The target is general transcription factor II-I repeat domain-containing protein 1.

Target sequence: GSSGSSGLREQVKELFNEKYGEALGLNRPVLVPYKLIRDSPDAVEVTGLPDDIPFRNPNTYDIHRLEKILKAREHVRMVIINQSGPSSG

Starting nanobody, numbered sequentially along its chain: QVQLQESGGGLVQAGGSLRLSCAASGSIDSGSILGWYRQAPGKQRELVAHSFIVGLTNYADSVKGRFTISRDNAKNTVYLQMNSLKPEDTAVYYCNAYIDRGGTYYEEYWGQGTQVTVSS

Structure prediction before any mutation:
């Protein structure tokens, strides 16, 4: 793999797993279900990413996006969209 | 491996109710994500509901307030209570599971489907 990006990629994966675990109300990382989120975009809300970076499996980010995400790590939040009242989807 | 088998489908008049069940033949750990999807003829399969761990749920907008997903981990079973059914709910309903394998990946399983037909 390319030098430098594999370490950053693992750090972003770890960050996302930590935030997903927090979204579940757990004090531990939980593996993010990327396919489920892609297929059901209203199931998990991800905020705090830089404006030009959509939420995706970190395997698909280039090194610049990985770096930007890590610089913004303190702002990243995930929320499971629980059954709330009517919403426009 | 895990096999998922749906039951409870059938023909019902608009405004009626049905309860779907999905029994898993293998062990499902508490970290699994269970769900229901549906597919009408000529359309892509779409989400109906998810049951995440710790009791969190998510529903498609089209079924909110009418459908309720629930699970009984002791019986390895997930349910979908469907109330106030509309003809637009006519579809094959599929049970789905994402099983966490050692914290490293999810393995996805699908049932064979059960037909729900809502007549006007």
């Amino acid at each position: 793999g390319s030098s430098g990006s594999s370490g950053l990629r693992e750090q972003v994966k770890e960050l996302f797993n930590e935030k997903y675990g927090e979204a579940l109300g757990l004090n531990r990382p939980v593996l993010v279900p990327y396919k489920l989120i892609r297929d059901s975009p209203d199931a998990v809300e991800v905020t705090g990413l830089p404006d030009d970076i959509p939420f995706r499996n970190p395997n698909t980010y280039d090194i610049h996006r990985l770096e930007k995400i890590l610089k913004a790590r303190e702002h990243v939040r995930m929320v499971i969209i629980n059954q709330s009242g009517p919403s426009s989807g | 491996q895990v096999q998922l088998q749906e039951s409870g489908g059938g023909l019902v008049q608009a405004g009626g109710s049905l309860r779907l069940s999905c029994a898993a033949s293998g062990s499902i750990d508490s970290g699994s994500i269970l769900g229901w999807y549906r597919q009408a003829p000529g359309k892509q399969r779409e989400l109906v509901a998810h049951s995440f761990i710790v009791g969190l749920t998510n529903y498609a907008d089209s079924v909110k307030g009418r459908f309720t997903i629930s699970r009984d981990n002791a019986k390895n079973t997930v349910y979908l209570q469907m109330n106030s059914l509309k003809p637009e709910d006519t579809a094959v309903y599929y049970c789905n599971a994402y099983i966490d394998r050692g914290g490293t990946y999810y393995e996805e399983y699908w049932g064979q489907g059960t037909q729900v037909t809502v007549s006007s």

All structures and effects on binding here are computed, not measured, and reflect how a structure prediction model judges the interface.

## Step 1: Position 105

Binder Tyr105, in CDR3, only grazes target Leu31. What does p.Tyr105Met do?

Result: Predicted affinity falls. Met105 also just brushes that leucine, and the contacts do not explain the loss. The starting design remains the current lead, which changes only when a step improves on it.

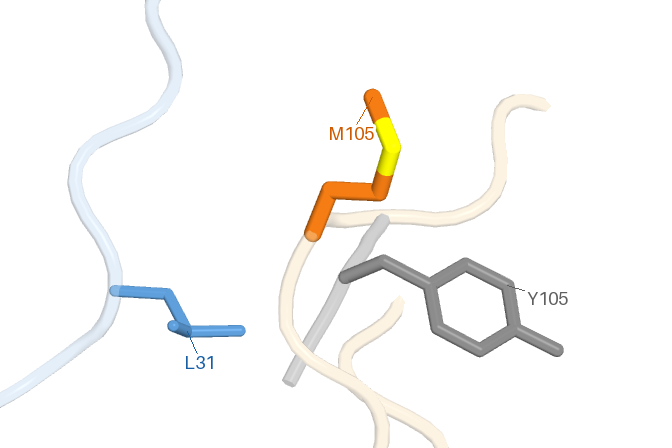
The p.Tyr105Met site beside target Leu31, with the old side chain gray, the new one orange and the target blue. In every panel, a dashed line is a polar contact in that particular model; some don't hold up in repeat predictions, and the text doesn't count them.

## Step 2: Positions 33 and 106

Binder Ile33 rests on target Pro33 and Leu36. Binder Tyr106 covers target Leu31, Val32 and Pro33 and hydrogen-bonds to the Leu31 backbone. How does p.Ile33Leu/p.Tyr106Arg fare?

Result: The pair is predicted to be harmful. Leu33 keeps the same partners, while Arg106 only hydrogen-bonds to the target Val32 backbone. Losing the ring over this nonpolar stretch is the likely cost.

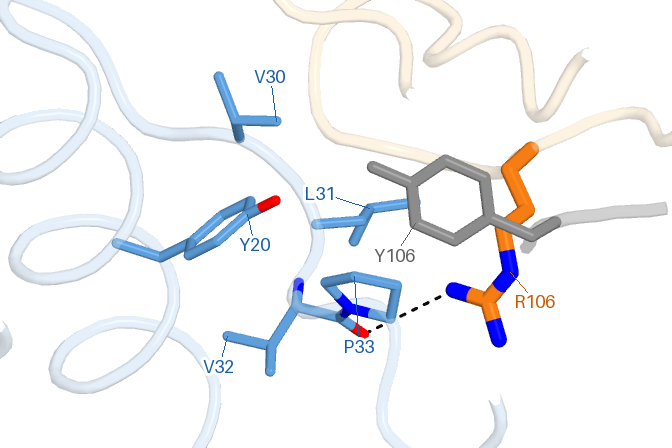
The p.Tyr106Arg site with target Leu31, Val32 and Pro33.

## Step 3: Positions 56 and 106

Binder Leu56, in CDR2, lies against target Leu24 and Ile80, and binder Tyr106 along target Leu31 to Pro33. What follows from p.Leu56Phe/p.Tyr106Ser?

Result: Predicted affinity falls, and the binder shifts. Phe56 meets target Ile80 and Asn82 but not Leu24, Ser106 scarcely reaches target Leu31, and binder Phe52 and Ile53 lose hydrophobic contacts. Either mutation could be responsible.

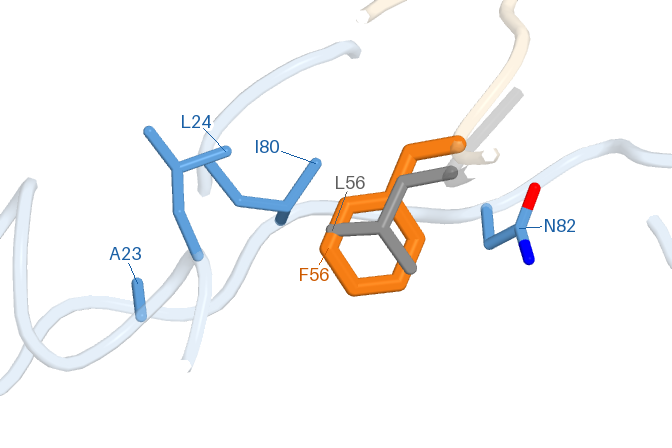
The p.Leu56Phe site with target Leu24, Ile80 and Asn82.

## Step 4: Positions 33 and 98

Binder Ile33 and Tyr98 both touch target Leu36, and Ile33 also meets target Pro33. What is the effect of p.Ile33Val/p.Tyr98Phe?

Result: Predicted affinity falls sharply, and the binder cannot be placed reliably. Both mutations trim only a little, which suggests a demanding fit around target Leu36.

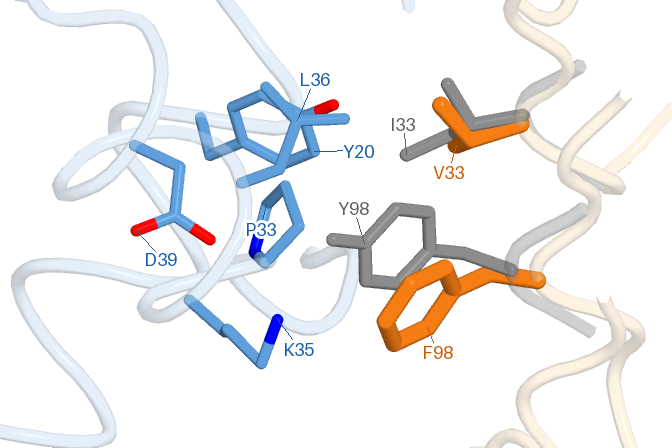
The p.Ile33Val/p.Tyr98Phe variant laid onto the earlier pose, near target Pro33 and Leu36.

## Step 5: Positions 100 and 106

Binder Asp100 skims target Leu31, whose backbone binder Tyr106 hydrogen-bonds to. What happens with p.Asp100Gln/p.Tyr106Asn?

Result: These mutations are predicted to be harmful. Both new residues touch target Leu31 and bond to the target backbone, but neither covers target Pro33. Polar bonds apparently do not replace the broad tyrosine ring.

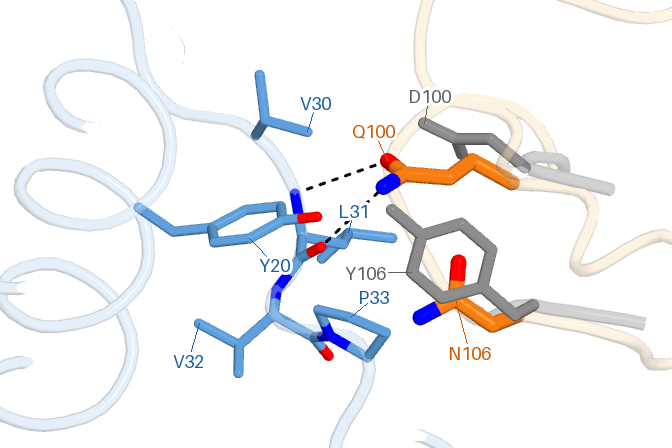
The p.Asp100Gln/p.Tyr106Asn sites with target Leu31, Val32 and Pro33.

## Step 6: Positions 58 and 108

Binder Asn58 touches target Ala43 and bonds to the target Ile81 backbone, while binder Glu108 forms a salt bridge with target Lys35. How does p.Asn58Trp/p.Glu108Gln compare?

Result: The pair is predicted to be harmless, but is not kept. Trp58 spreads over target Ser40, Asp42, Ala43 and Gln83, and Gln108 hydrogen-bonds to the lysine. The added surface may offset the lost backbone bond and salt bridge.

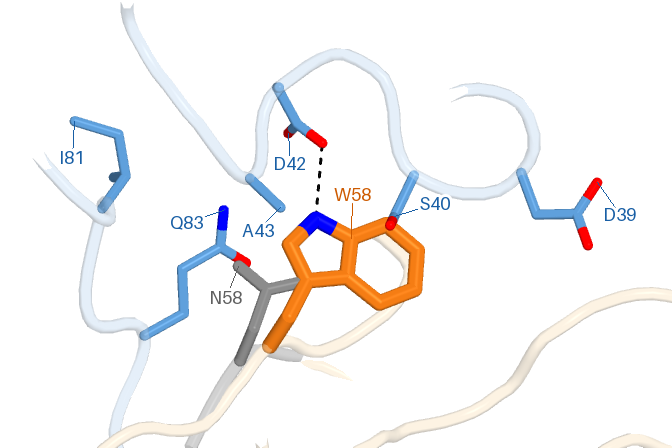
The p.Asn58Trp site with target Ser40, Asp42, Ala43 and Gln83.

## Step 7: Positions 56 and 58

Binder Leu56 contacts target Leu24 and Ile80, and binder Asn58 contacts target Ala43 and Ile81. What does p.Leu56Gly/p.Asn58Asp do?

Result: Predicted affinity falls steeply, with no dependable pose. Glycine removes a hydrophobic side chain and aspartate adds negative charge near target Asp42, and either might unseat CDR2.

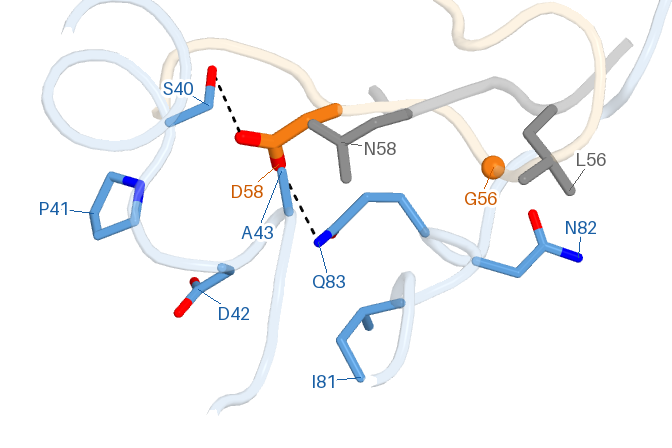
The p.Leu56Gly/p.Asn58Asp sites with target Asp42, Ala43 and Ile81.

## Step 8: Positions 59 and 103

Binder Tyr59 and Gly103 lightly touch target Gln83 and Leu31, respectively. What comes of p.Tyr59Arg/p.Gly103His?

Result: Predicted affinity holds steady, so the current lead stays. Arg59 grazes target Ser84, and His103 lies along target Pro29, Val30 and Leu31. More contact does not necessarily make a better design.

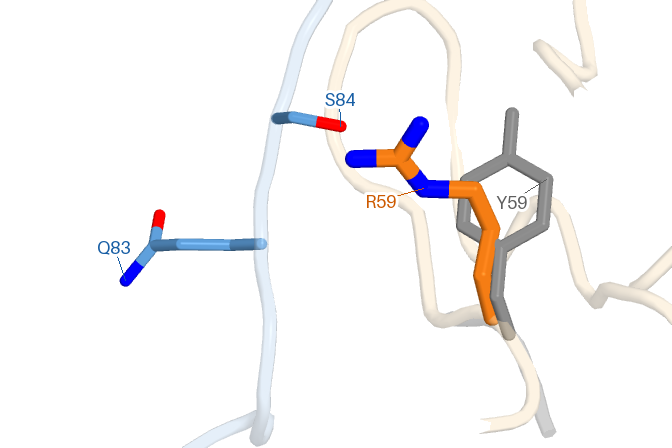
The p.Tyr59Arg site with target Gln83 and Ser84.

## Step 9: Positions 98 and 106

Binder Tyr98 leans on target Leu36, and binder Tyr106 on target Leu31 to Pro33. How does p.Tyr98Val/p.Tyr106Met fare?

Result: The change is predicted to be harmful, and the binder docks differently. Val98 has no consistent partner, and Met106 reaches only target Leu31. The tyrosines probably help set the binder's orientation.

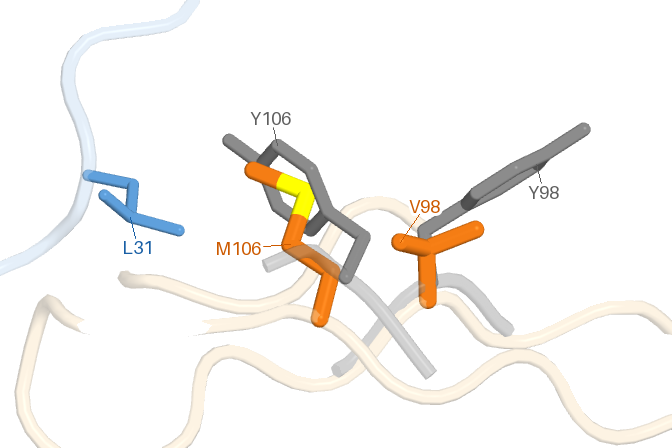
The p.Tyr98Val/p.Tyr106Met sites near target Leu31, with the old binder laid onto the new pose.

## Step 10: Positions 98 and 106 again

Starting from the same tyrosines, against target Leu36 and Leu31 to Pro33, what does p.Tyr98Arg/p.Tyr106Met do?

Result: Predicted affinity falls a long way, and no trustworthy pose emerges. Only position 98 differs from step 9, so arginine seems less suitable than valine there, perhaps because target Lys35 is nearby and also positive.

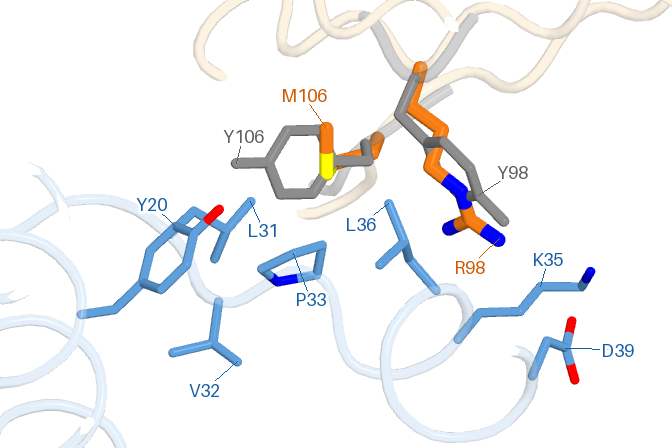
The p.Tyr98Arg/p.Tyr106Met variant laid onto the earlier pose, near target Leu31, Lys35 and Leu36.

## Step 11: Positions 29 and 57

Binder Asp29, in CDR1, has no lasting target contact, while binder Thr57 hydrogen-bonds to target Asn82. What is the effect of p.Asp29Ser/p.Thr57Ser?

Result: Predicted affinity rises, and this becomes the current lead. Ser29 also lacks a partner, but Ser57 bonds backbone to backbone with target Gln83. CDR2 may sit better against this stretch, though neither mutation is tested alone.

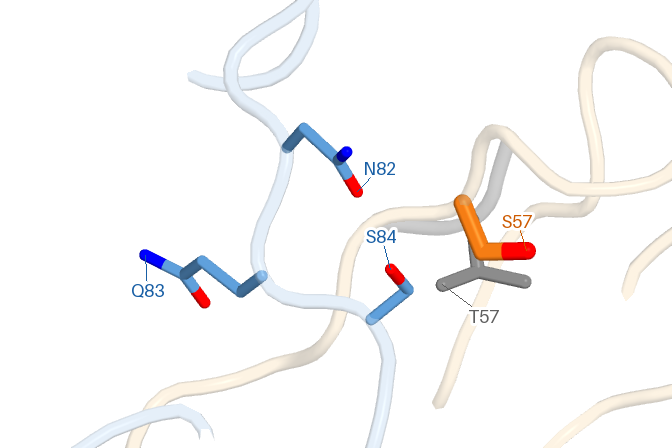
The p.Thr57Ser site with target Asn82, Gln83 and Ser84.

## Step 12: Positions 50 and 98

Binder His50 and Tyr98 both press against target Leu36. What happens with p.His50Asp/p.Tyr98Trp?

Result: The pair is predicted to be very harmful, leaving the binder's placement uncertain. A charge beside the leucine, a bulkier ring, or both could spoil the fit.

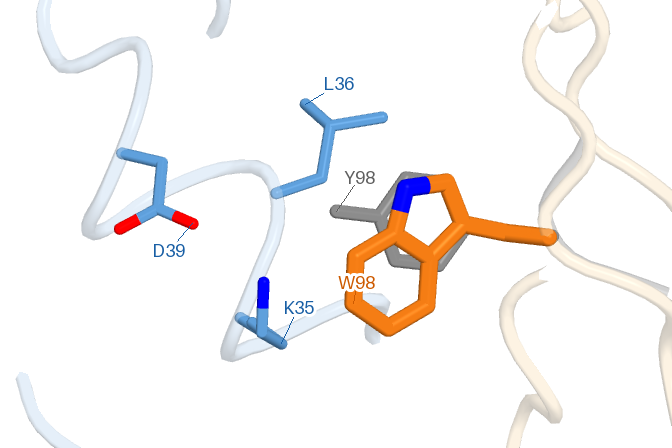
The p.Tyr98Trp site laid onto the earlier pose, near target Lys35, Leu36 and Asp39.

## Step 13: Positions 56 and 57

Binder Leu56 now touches target Leu24, Ile80 and Asn82, and binder Ser57 pairs with the target Gln83 backbone. How does p.Leu56Ile/p.Ser57Thr compare?

Result: Predicted affinity is about unchanged, and neither mutation is kept. Ile56 still meets target Leu24 and Ile80, and Thr57 pairs with the target Ser84 backbone. Similar side chains seem able to do similar work here.

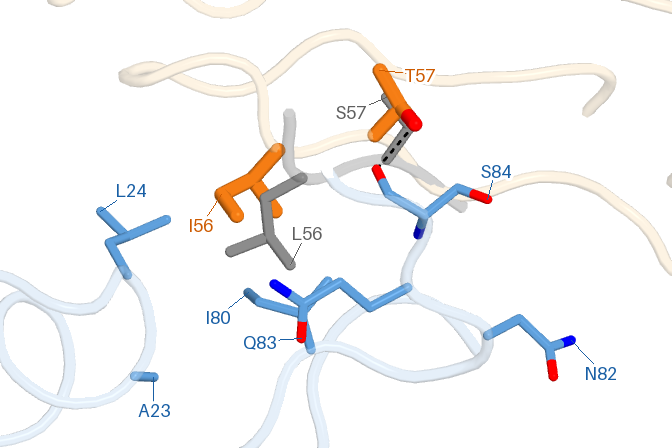
The p.Leu56Ile/p.Ser57Thr sites with target Leu24, Ile80, Gln83 and Ser84.

## Step 14: Positions 52 and 59

Binder Phe52 sits among target Leu36, Val44 and Ile80, and binder Tyr59 against target Gln83 and Ser84. What follows from p.Phe52Trp/p.Tyr59Ala?

Result: The mutations are predicted to be harmless, and the current lead stands. Trp52 additionally reaches target Tyr20, Ile37 and Ala43, while the Ala59 backbone bonds to target Gln83. Any gain may be cancelled by the lost tyrosine, or by binder Asp61 approaching the like-charged target Asp42.

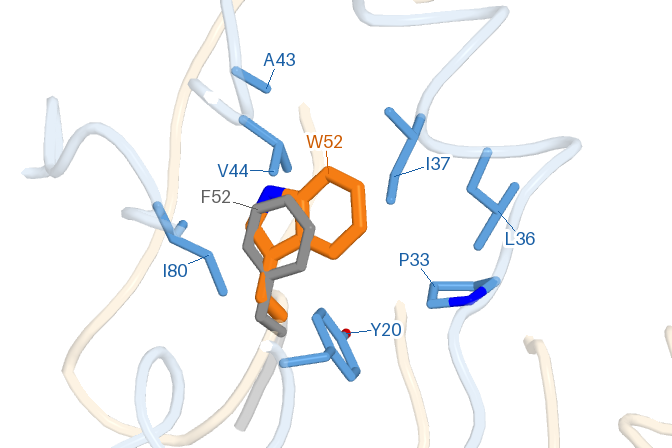
The p.Phe52Trp site with target Tyr20, Leu36, Val44 and Ile80.

## Step 15: Positions 57 and 98

Binder Ser57 bonds to the target Gln83 backbone, and binder Tyr98 rests on target Leu36. What does p.Ser57Asp/p.Tyr98Pro do?

Result: Predicted affinity falls heavily, without a reliable pose. Proline removes the aromatic ring and may distort CDR3, although the aspartate could contribute.

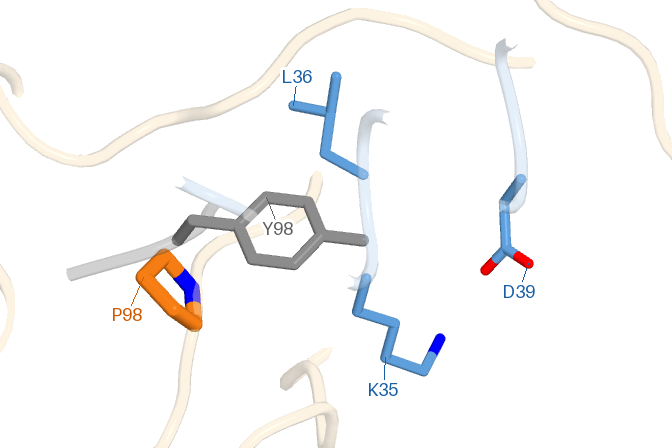
The p.Tyr98Pro site laid onto the earlier pose, near target Lys35, Leu36 and Asp39.

## Step 16: Positions 31 and 56

Binder Gly31 has no stable partner, and binder Leu56 meets target Leu24, Ile80 and Asn82. What comes of p.Gly31Asp/p.Leu56Met?

Result: The pair is predicted to be helpful and joins the current lead. Asp31 forms a salt bridge with target Arg28 and touches target Val30. Flexible Met56 keeps target Leu24 and Ile80 and reaches Ala23. Charge pairing, a better hydrophobic fit or both may explain the gain.

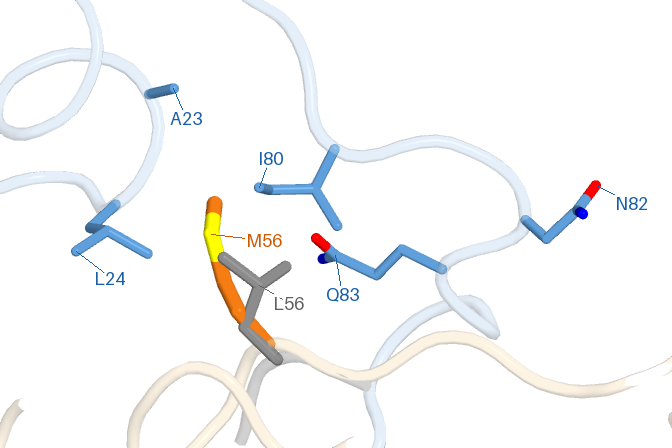
The p.Leu56Met site with target Ala23, Leu24 and Ile80.

## Step 17: Positions 52 and 57

Binder Phe52 contacts target Leu36, Ala43, Val44 and Ile80, while binder Ser57 bonds to target Gln83. How does p.Phe52Pro/p.Ser57Ala fare?

Result: Predicted affinity falls. Pro52 touches only target Leu24, whereas Ala57 keeps its backbone bond and adds one to target Asn82. The vacated hydrophobic patch is the likelier cause.

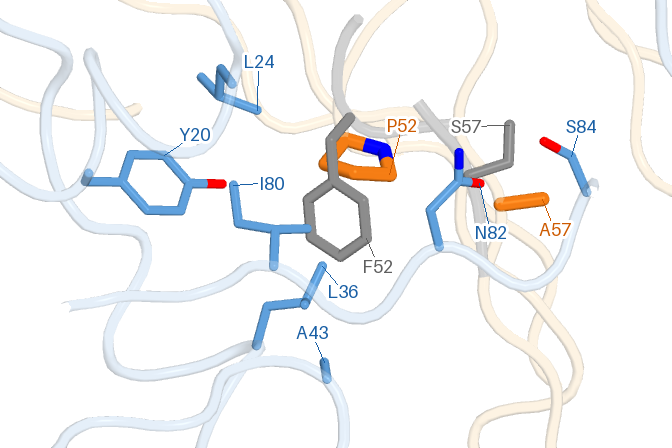
The p.Phe52Pro/p.Ser57Ala sites with target Leu24, Leu36, Ile80 and Asn82.

## Step 18: Positions 59 and 105

Binder Tyr59 lies against target Ser84, and binder Tyr105 brushes target Leu31. What happens with p.Tyr59Asp/p.Tyr105Gln?

Result: Predicted affinity stays level, and the pair is not carried forward. Asp59 and Gln105 only skim target Gln83 and Leu31, respectively, suggesting that both positions are peripheral.

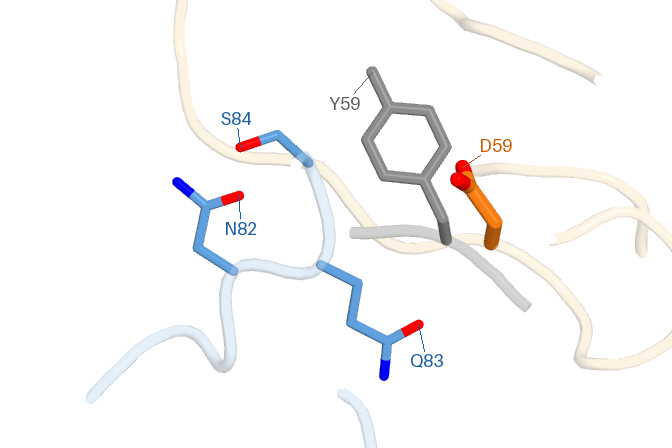
The p.Tyr59Asp site with target Asn82, Gln83 and Ser84.

## Step 19: Position 104

Binder Thr104, in CDR3, makes only glancing contact with target Leu31. What does p.Thr104Glu do?

Result: Predicted affinity rises, and the mutation is kept. Glu104 forms a salt bridge with target Lys13 and a hydrogen bond to target Asn59, both in helices. This lone mutation earns the credit, probably because the longer, acidic side chain reaches partners that threonine cannot.

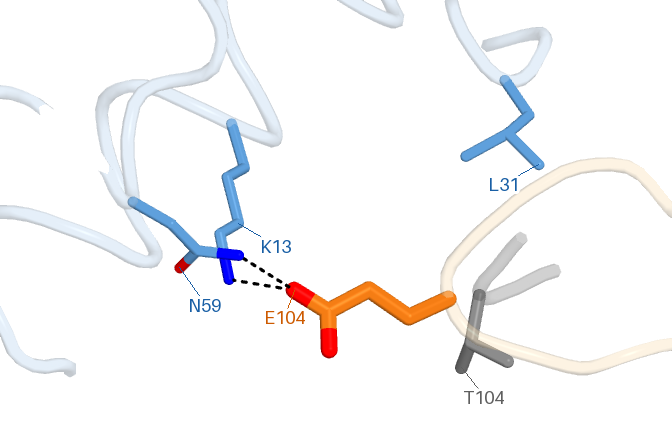
The p.Thr104Glu site with target Lys13, Leu31 and Asn59.

## What this target wants

The best design carries p.Asp29Ser/p.Gly31Asp/p.Leu56Met/p.Thr57Ser/p.Thr104Glu. Its interface is modelled with confidence, and its predicted affinity is far above that of the start.

Final sequence: QVQLQESGGGLVQAGGSLRLSCAASGSISSDSILGWYRQAPGKQRELVAHSFIVGMSNYADSVKGRFTISRDNAKNTVYLQMNSLKPEDTAVYYCNAYIDRGGEYYEEYWGQGTQVTVSS

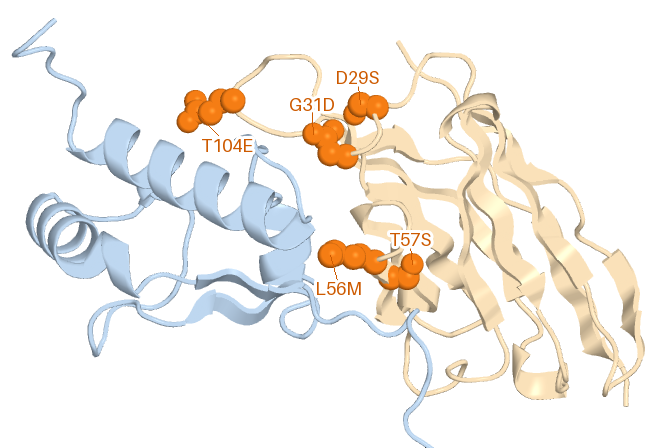
The final complex, with the target pale blue, the binder pale orange and the mutated side chains as orange spheres.

The predictions favor a hydrophobic center, with binder Ile33, His50, Phe52 and Tyr98 around target Leu36, and binder Tyr106 along target Leu31 to Pro33. Every variant replacing either tyrosine fares worse, though each carries a second mutation. Position 52 appears to need a large aromatic side chain, and position 56 an aliphatic one or methionine against target Leu24 and Ile80.

Around that center, they favor CDR2 hydrogen bonds to target Ile81 through Ser84, largely through backbone atoms, with serine or threonine at binder position 57. Acidic residues at binder positions 31, 104 and 108 complement target Arg28, Lys13 and Lys35, respectively, while binder position 59 tolerates variety.

The predictions argue against shrinking or charging the central side chains, putting proline at binder position 52 or 98, and trading aromatic contact for polar bonds alone.